Mutating a nanobody against a bacterial DUF4286 family protein

The target is a bacterial DUF4286 family protein: MLSYEVTVKVRTDLQAAFERYMREKHIPEIWDTLCFTFIQFEQNEEGHFRTCYQTPKRADYDRYIAAHANALRADFMQHFPDGCEVSRQVFESKQEWRINQ

The starting nanobody, numbered sequentially rather than by an antibody scheme, is: QVQLVESGGGLVQPGGSLRLSCVASGFTFSSAGNYRMGWFRQAPGKEREGLSLIKPSGGSKTSYSDSVKGRFTISRDNAKNTVYLQMNSLKPEDTAVYYCVALFFSSTPPAEYWGQGTQVTVSS

Backbone model:
Amino acid sequence: MLSYEVTVKVRTDLQAAFERYMREKHIPEIWDTLCFTFIQFEQNEEGHFRTCYQTPKRADYDRYIAAHANALRADFMQHFPDGCEVSRQVFESKQEWRINQ
Amino acid sequence: QVQLVESGGGLVQPGGSLRLSCVASGFTFSSAGNYRMGWFRQAPGKEREGLSLIKPSGGSKTSYSDSVKGRFTISRDNAKNTVYLQMNSLKPEDTAVYYCVALFFSSTPPAEYWGQGTQVTVSS
């Protein structure tokens, strides 16, 4: 399982608009690419955001980067030209633990 | 309450075609807002796979996974509240249970509704 993590430090006055944009437009449009099988969107106590995009296939992540990422990042920059600090990391799952139901 | 009912599955030879239908109730395609209709499949012992999504209206309204792009076509009929999957050039690896899915992004978390599934078997 590959995890693509994006963290965004958002200026306080933009946090409500950023959350709405992510929930209503940006994440649905990333989902539409069919590159990821799981998406988690989170906010910390300082109001900064984390989005985790997961896929079992490295090739789907590579396709996302090659075919979709530039347009989706351009749309983000059009909506939030300043006031956001973005960092991006890729992780490979090494182990996963869960309680069986 | 949203309900989805798939039909059109069956046994077909390699290279053949099938058309799946999904009748939706509990909302109207033409009046609902931020949602997607789509098709997923699951073969025995494999992970569930997203195949195609269709948006409510306008623009670049369809998407496909690489595994089916060029062979499968999603469409809809708003008057019948129905989504279709035209499957051409079928292969044995397309054998699976096919699910219709409705995703509503107006809620937090997004609401997911799944049909019961229809079996497609591609065998010589």

All structures and outcomes here are computed rather than measured, with each mutation's effect inferred from the predicted interface.

Problem. The binder's Phe105, in CDR3, rests against target Pro28. What does Phe105→His do?

Solution. It comes out behind the start in the prediction, and no reliable pose emerges. Histidine is smaller and more polar, so it probably makes a poorer partner for the nonpolar proline ring.

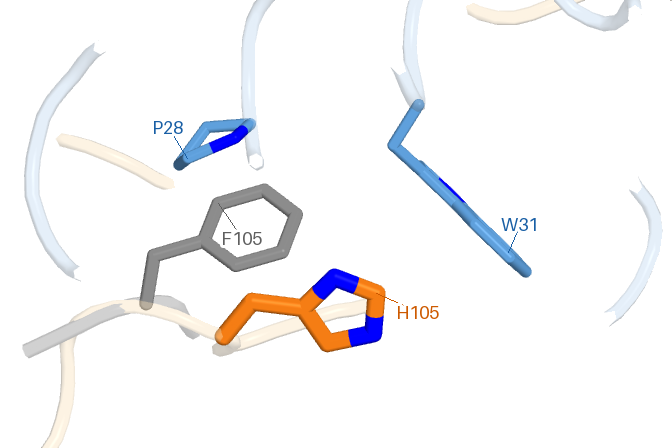
Phe105→His near target Pro28 and Trp31, with the old side chain gray, the new one orange and target residues blue. Dashes in these pictures mark polar contacts in a single prediction; only those that persist from model to model count as bonds in the text.

Problem. In the binder, Arg36 of CDR1 forms a salt bridge with target Asp32, Leu53 of CDR2 touches target Trp31, Asp32 and Leu34, and Thr108 of CDR3 hydrogen-bonds to target Arg23. How do Arg36→Tyr, Leu53→Val and Thr108→Ala fare together?

Solution. The variant is a far poorer predicted binder and cannot be placed with confidence. It gives up a charge, some nonpolar reach and the threonine hydroxyl, any of which might matter.

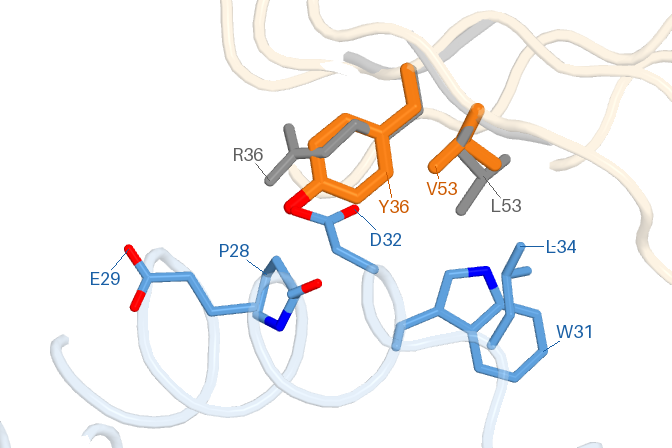
Arg36→Tyr and Leu53→Val, laid onto the earlier pose, near target Pro28, Trp31, Asp32 and Leu34.

Problem. What if Arg36→His alone replaces the binder's salt-bridge partner for target Asp32?

Solution. The prediction puts it far behind, without a dependable pose. Histidine is shorter and mostly uncharged at neutral pH, so it likely cannot maintain the bridge.

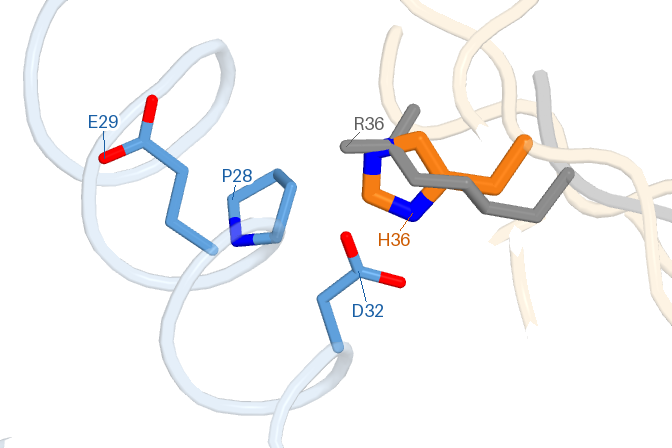
Arg36→His near target Pro28, Glu29 and Asp32.

Problem. The binder's Asn34, in CDR1, hydrogen-bonds to the backbone of target Glu24. What follows from Asn34→Ser?

Solution. This is a poorer predicted binder. Serine makes no lasting contact with the target, perhaps because its hydroxyl falls short of the backbone that the longer amide reaches.

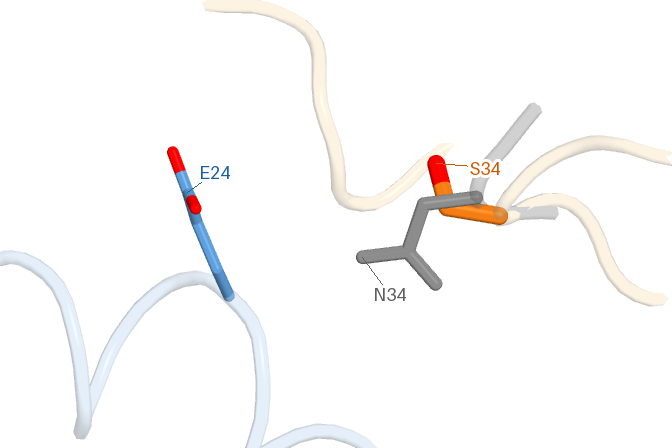
Asn34→Ser near target Glu24.

Problem. Return to the binder's ring on target Pro28. How does Phe105→Arg compare with the start?

Solution. It comes out far behind in the prediction, and its placement is uncertain. Despite acidic target residues nearby, a flexible, charged chain seems a poor substitute for a flat hydrophobic face.

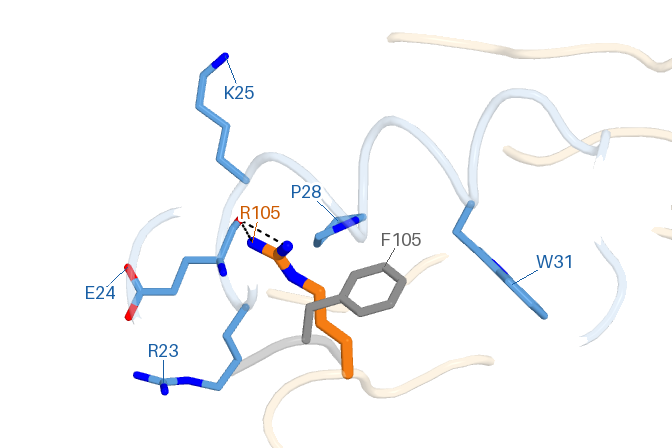
Phe105→Arg near target Arg23, Glu24, Lys25, Pro28 and Trp31.

Problem. This round combines Asn34→Val, Arg36→Pro and Leu53→Phe. The old residues meet, respectively, the target's Glu24 backbone, its Asp32, and its patch of Trp31, Asp32 and Leu34. What happens?

Solution. A far poorer predicted binder results, with no trustworthy pose. The side chains for a hydrogen bond and a salt bridge are gone, and proline may distort the backbone, but the effects cannot be separated. The start remains the best design so far.

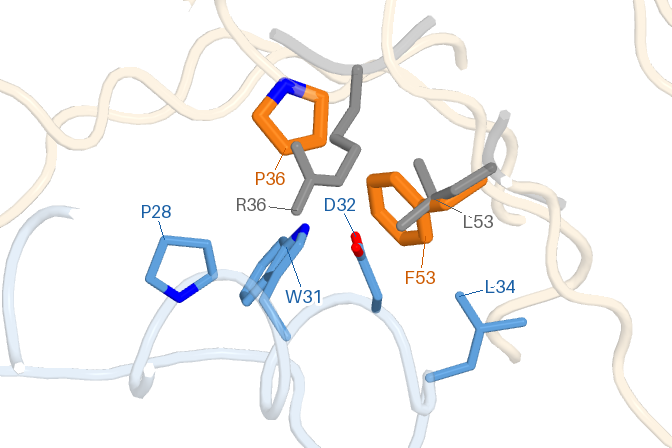
Leu53→Phe and Arg36→Pro near target Pro28, Trp31, Asp32 and Leu34.

Problem. The binder's Leu103, in CDR3, lies against target Trp31. What does Leu103→Phe bring?

Solution. It comes out ahead in the prediction and becomes the best design so far. Phenylalanine contacts the same tryptophan, and its broad ring may fit the indole better in this setting.

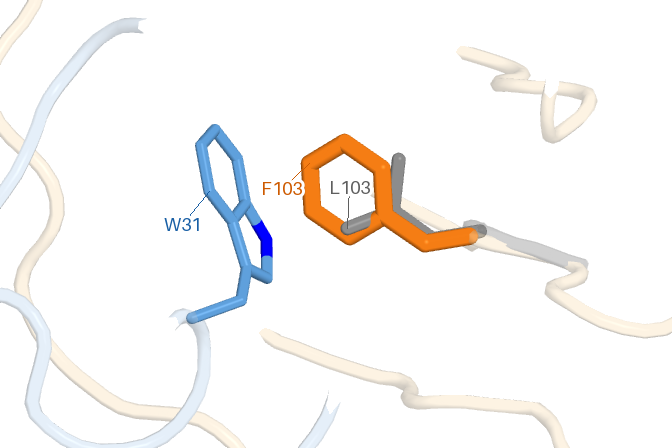
Leu103→Phe beside target Trp31.

Problem. With Phe103 carried forward, Asn34→Lys replaces the binder's amide that bonds to the target's Glu24 backbone. Which way does the prediction move?

Solution. The variant comes out behind. Lysine forms a salt bridge with Glu24 in place of the backbone bond. An exposed charge pair on a flexible chain may be worth less than a well-placed hydrogen bond.

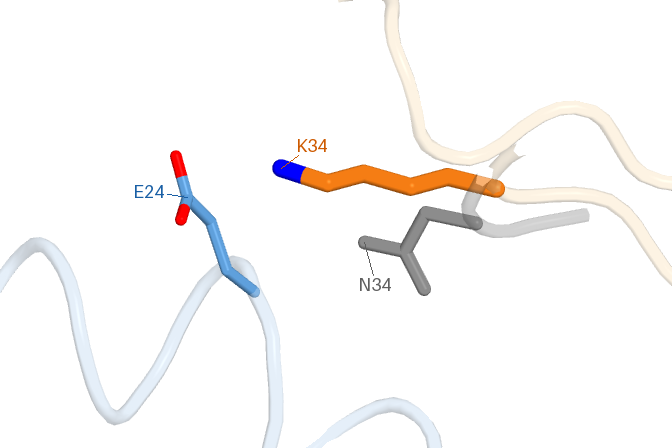
Asn34→Lys beside target Glu24.

Problem. The binder's Tyr35 in CDR1 and Pro56 in CDR2 have no persistent target contact, while its Phe103 meets target Trp31. What comes of Tyr35→Val, Pro56→Val and Phe103→Leu?

Solution. Together they make a poorer predicted binder. Leu103 still touches Trp31, and the binder even gains contacts: Glu47 with the target's own Pro56, Ser63 with target Asp32, and a salt bridge from Lys61 to that aspartate. These gains do not explain the decline.

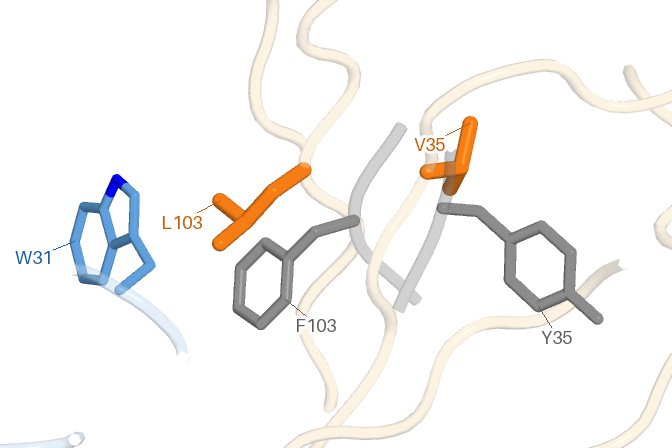
Phe103→Leu and Tyr35→Val, with target Trp31.

Problem. From the same best design so far, Tyr35→Val and Phe103→Leu are now joined by Pro109→Lys in CDR3. Of the old residues, only Phe103 steadily touches the target, at Trp31. How does this set fare?

Solution. It is a better predicted binder, and all three mutations are kept. Leu103 holds the Trp31 contact, while Val35 and Lys109 make no steady one. The binder's Glu47, Ser63 and Phe105 gain packing against target Pro56, Asp32 and Ile27, respectively. The contrast with the previous round suggests that adding Lys109, retaining the binder's Pro56, or both are helpful, possibly through loop shape.

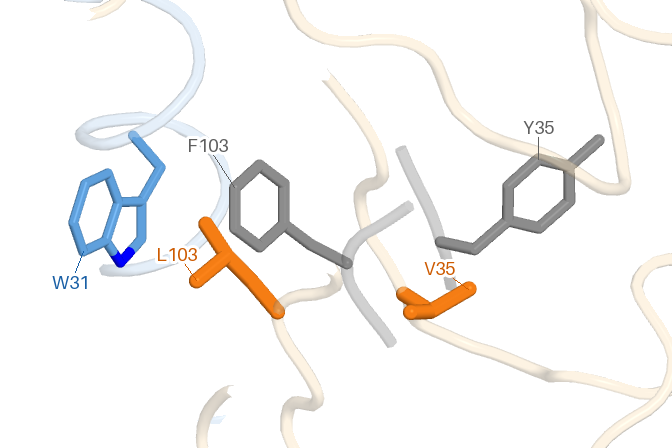
Phe103→Leu and Tyr35→Val in this combination, with target Trp31.

Problem. The binder's Ser60, in CDR2, has no stable contact with the target. What is the effect of Ser60→Gly?

Solution. The prediction puts it ahead, making it the best design so far. Glycine has no steady target contact either, so contacts offer no explanation. It may let the loop turn more comfortably.

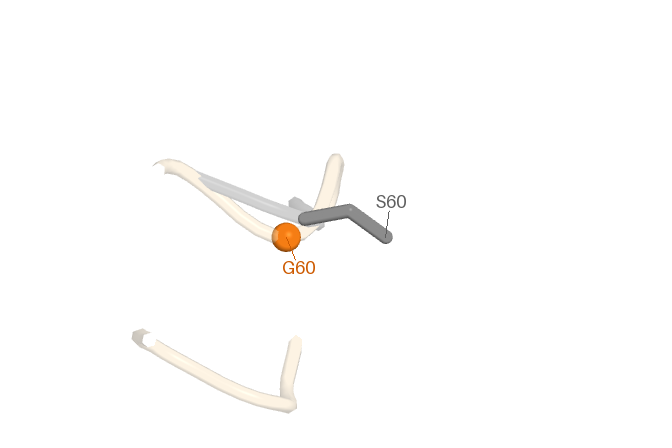
Ser60→Gly, with no target residue close enough to be drawn.

Problem. In this design the binder's Leu53 sits against target Trp31 and Leu34. What about Leu53→Lys?

Solution. It falls far behind in the prediction. Lysine touches target Trp31, Asp32 and Leu34 and hydrogen-bonds to the Trp31 backbone, but the binder's Ser63 and Phe105 lose their packing against target Asp32 and Arg23, respectively. Putting a charge on a hydrophobic patch probably costs more than the new bond returns.

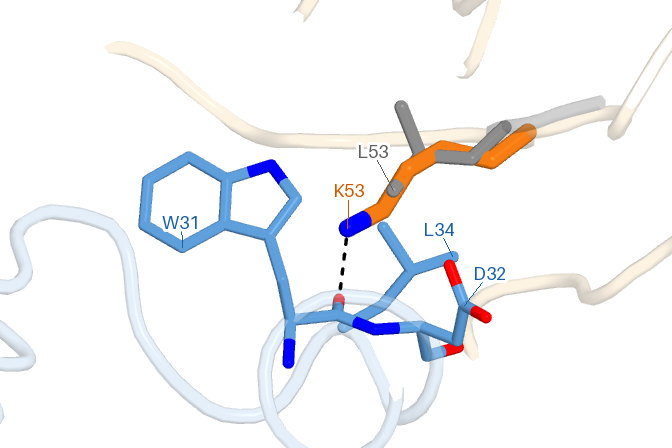
Leu53→Lys near target Trp31, Asp32 and Leu34.

Problem. Leu53→Asn alters the same contact with target Trp31 and Leu34, and comes with Ser106→Gly and Ser107→Gly in CDR3. The binder's Ser106 grazes target Arg23, and Ser107 rests on it. What is the outcome?

Solution. This is a far poorer predicted binder. Asn53 only brushes its patch, the glycines hardly reach Arg23, and the same Ser63 and Phe105 packing is lost. Less hydrophobic cover and a looser CDR3 could both contribute.

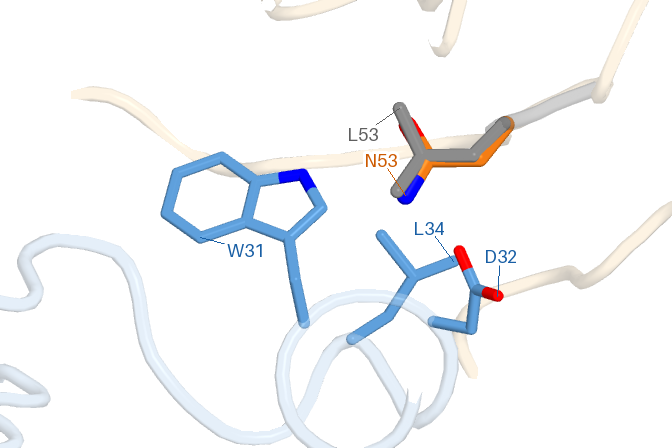
Leu53→Asn near target Trp31, Asp32 and Leu34.

Problem. The binder's Pro110, in CDR3, makes no regular target contact. Where does Pro110→Ser land?

Solution. It lands behind in the prediction. Ser110 skims target Arg23 and the binder's Ser107 gains a backbone hydrogen bond with target Glu24, but Phe105 no longer lies against Arg23. The rigid proline may help position the loop.

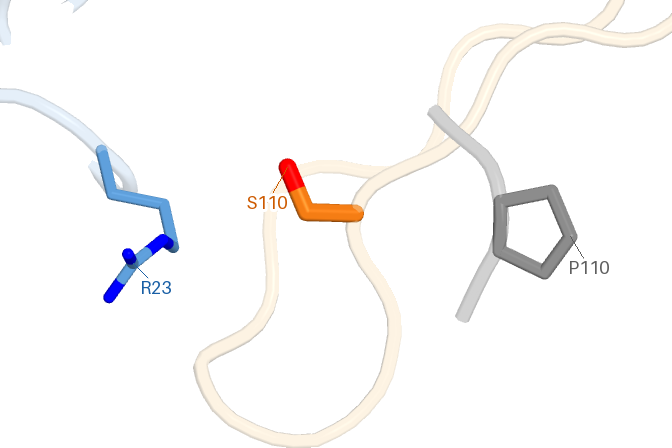
Pro110→Ser near target Arg23, with the old binder laid onto the new pose.

Problem. By now the binder's Phe105 nestles among target Arg23, Ile27, Pro28 and Trp31. What does adding a hydroxyl through Phe105→Tyr do?

Solution. It yields a far poorer predicted binder with no reliable pose. The site may lack either room for the hydroxyl or a hydrogen-bond partner for it.

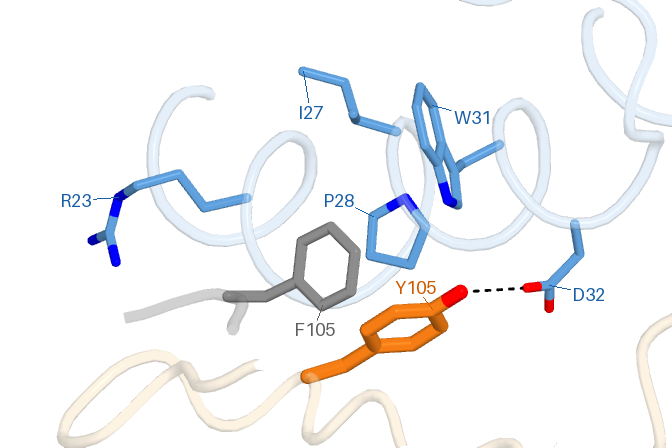
Phe105→Tyr near target Arg23, Ile27, Pro28, Trp31 and Asp32.

Problem. And how does Phe105→Leu fare in place of the ring that touches those same four target residues?

Solution. It comes out far behind in the prediction, its pose unresolved. Hydrophobicity alone appears insufficient. Taken with histidine, arginine and tyrosine, this suggests a need for a ring that is both aromatic and nonpolar.

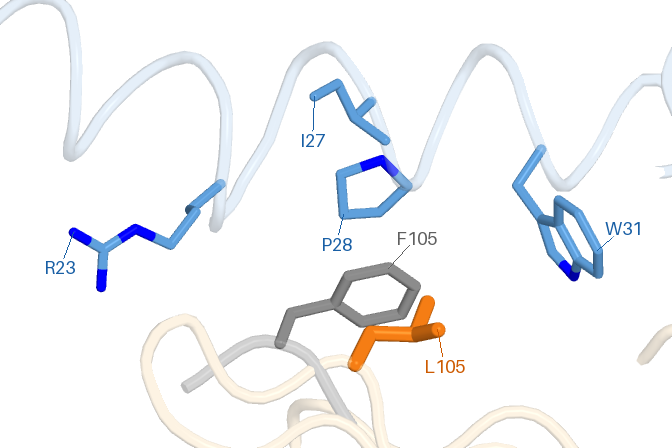
Phe105→Leu near target Arg23, Ile27, Pro28 and Trp31.

Problem. The binder's Arg36 pairs with target Asp32, while its Ser107 and, faintly, Ser106 touch target Arg23. What do Arg36→Lys, Ser106→Asp and Ser107→Asp do together?

Solution. The prediction places the variant far behind and finds no convincing pose. Although the charges look complementary, lysine may miss arginine's geometry, or the aspartates may be repelled by target Glu24. This round cannot tell these possibilities apart.

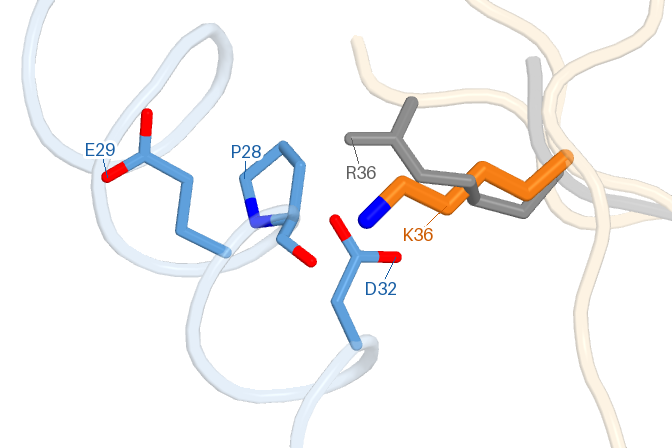
Arg36→Lys, laid onto the earlier pose, near target Pro28, Glu29 and Asp32.

Problem. What happens when Leu53→Phe alone enlarges the binder's side chain on target Trp31 and Leu34?

Solution. The result is a far poorer predicted binder. The ring touches both residues, yet the binder's Phe105 loses contact with target Arg23. The added bulk may shift the nanobody, though the contacts hardly account for so large a drop.

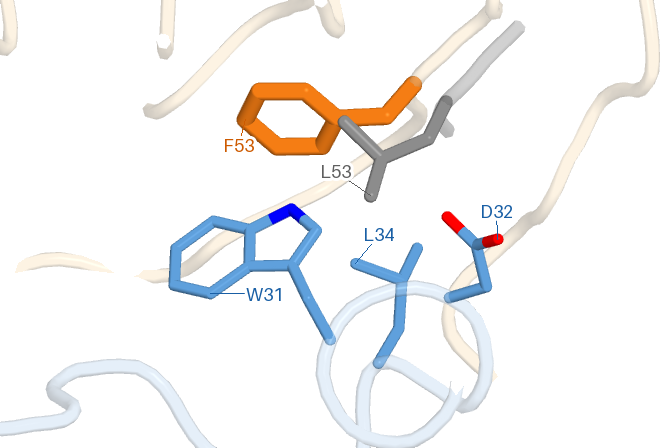
Leu53→Phe near target Trp31, Asp32 and Leu34.

The best design overall differs from the start by Tyr35→Val, Ser60→Gly and Pro109→Lys. It is a far better predicted binder than the start, with a confidently modelled interface: QVQLVESGGGLVQPGGSLRLSCVASGFTFSSAGNVRMGWFRQAPGKEREGLSLIKPSGGGKTSYSDSVKGRFTISRDNAKNTVYLQMNSLKPEDTAVYYCVALFFSSTKPAEYWGQGTQVTVSS

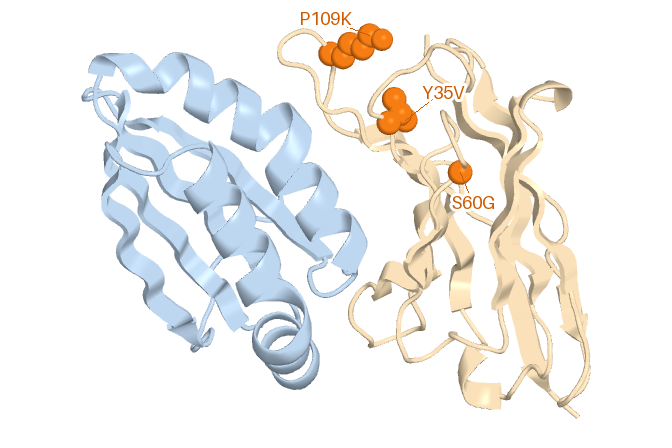
The final complex, with the target pale blue, the binder pale orange and the side chains that differ from the start as orange spheres.

What, then, does this target want? The predictions favor phenylalanine at binder position 105, against target Arg23, Ile27, Pro28 and Trp31, and leucine at 53, against target Trp31 and Leu34. They favor arginine at 36 for the salt bridge to target Asp32, and asparagine at 34 for the bond to the target's Glu24 backbone. Position 103 suits a hydrophobic partner for target Trp31: phenylalanine comes out ahead as a single mutation, although the best design carries leucine.

Around this core, the binder's Ser107 meets target Arg23. Its framework residues Glu47, Glu49, Ser63 and Asp66 meet target Pro56, Lys57, Asp32 and Arg63, respectively, though no round mutates them. Away from direct contact, the predictions favor Gly60, Pro110, and Val35 with Lys109 as part of a combination.

They disfavor histidine, arginine, tyrosine or leucine at 105, lysine or a bulky ring at 53, histidine at 36, and serine or lysine at 34, even where the replacement makes a new hydrogen bond or salt bridge.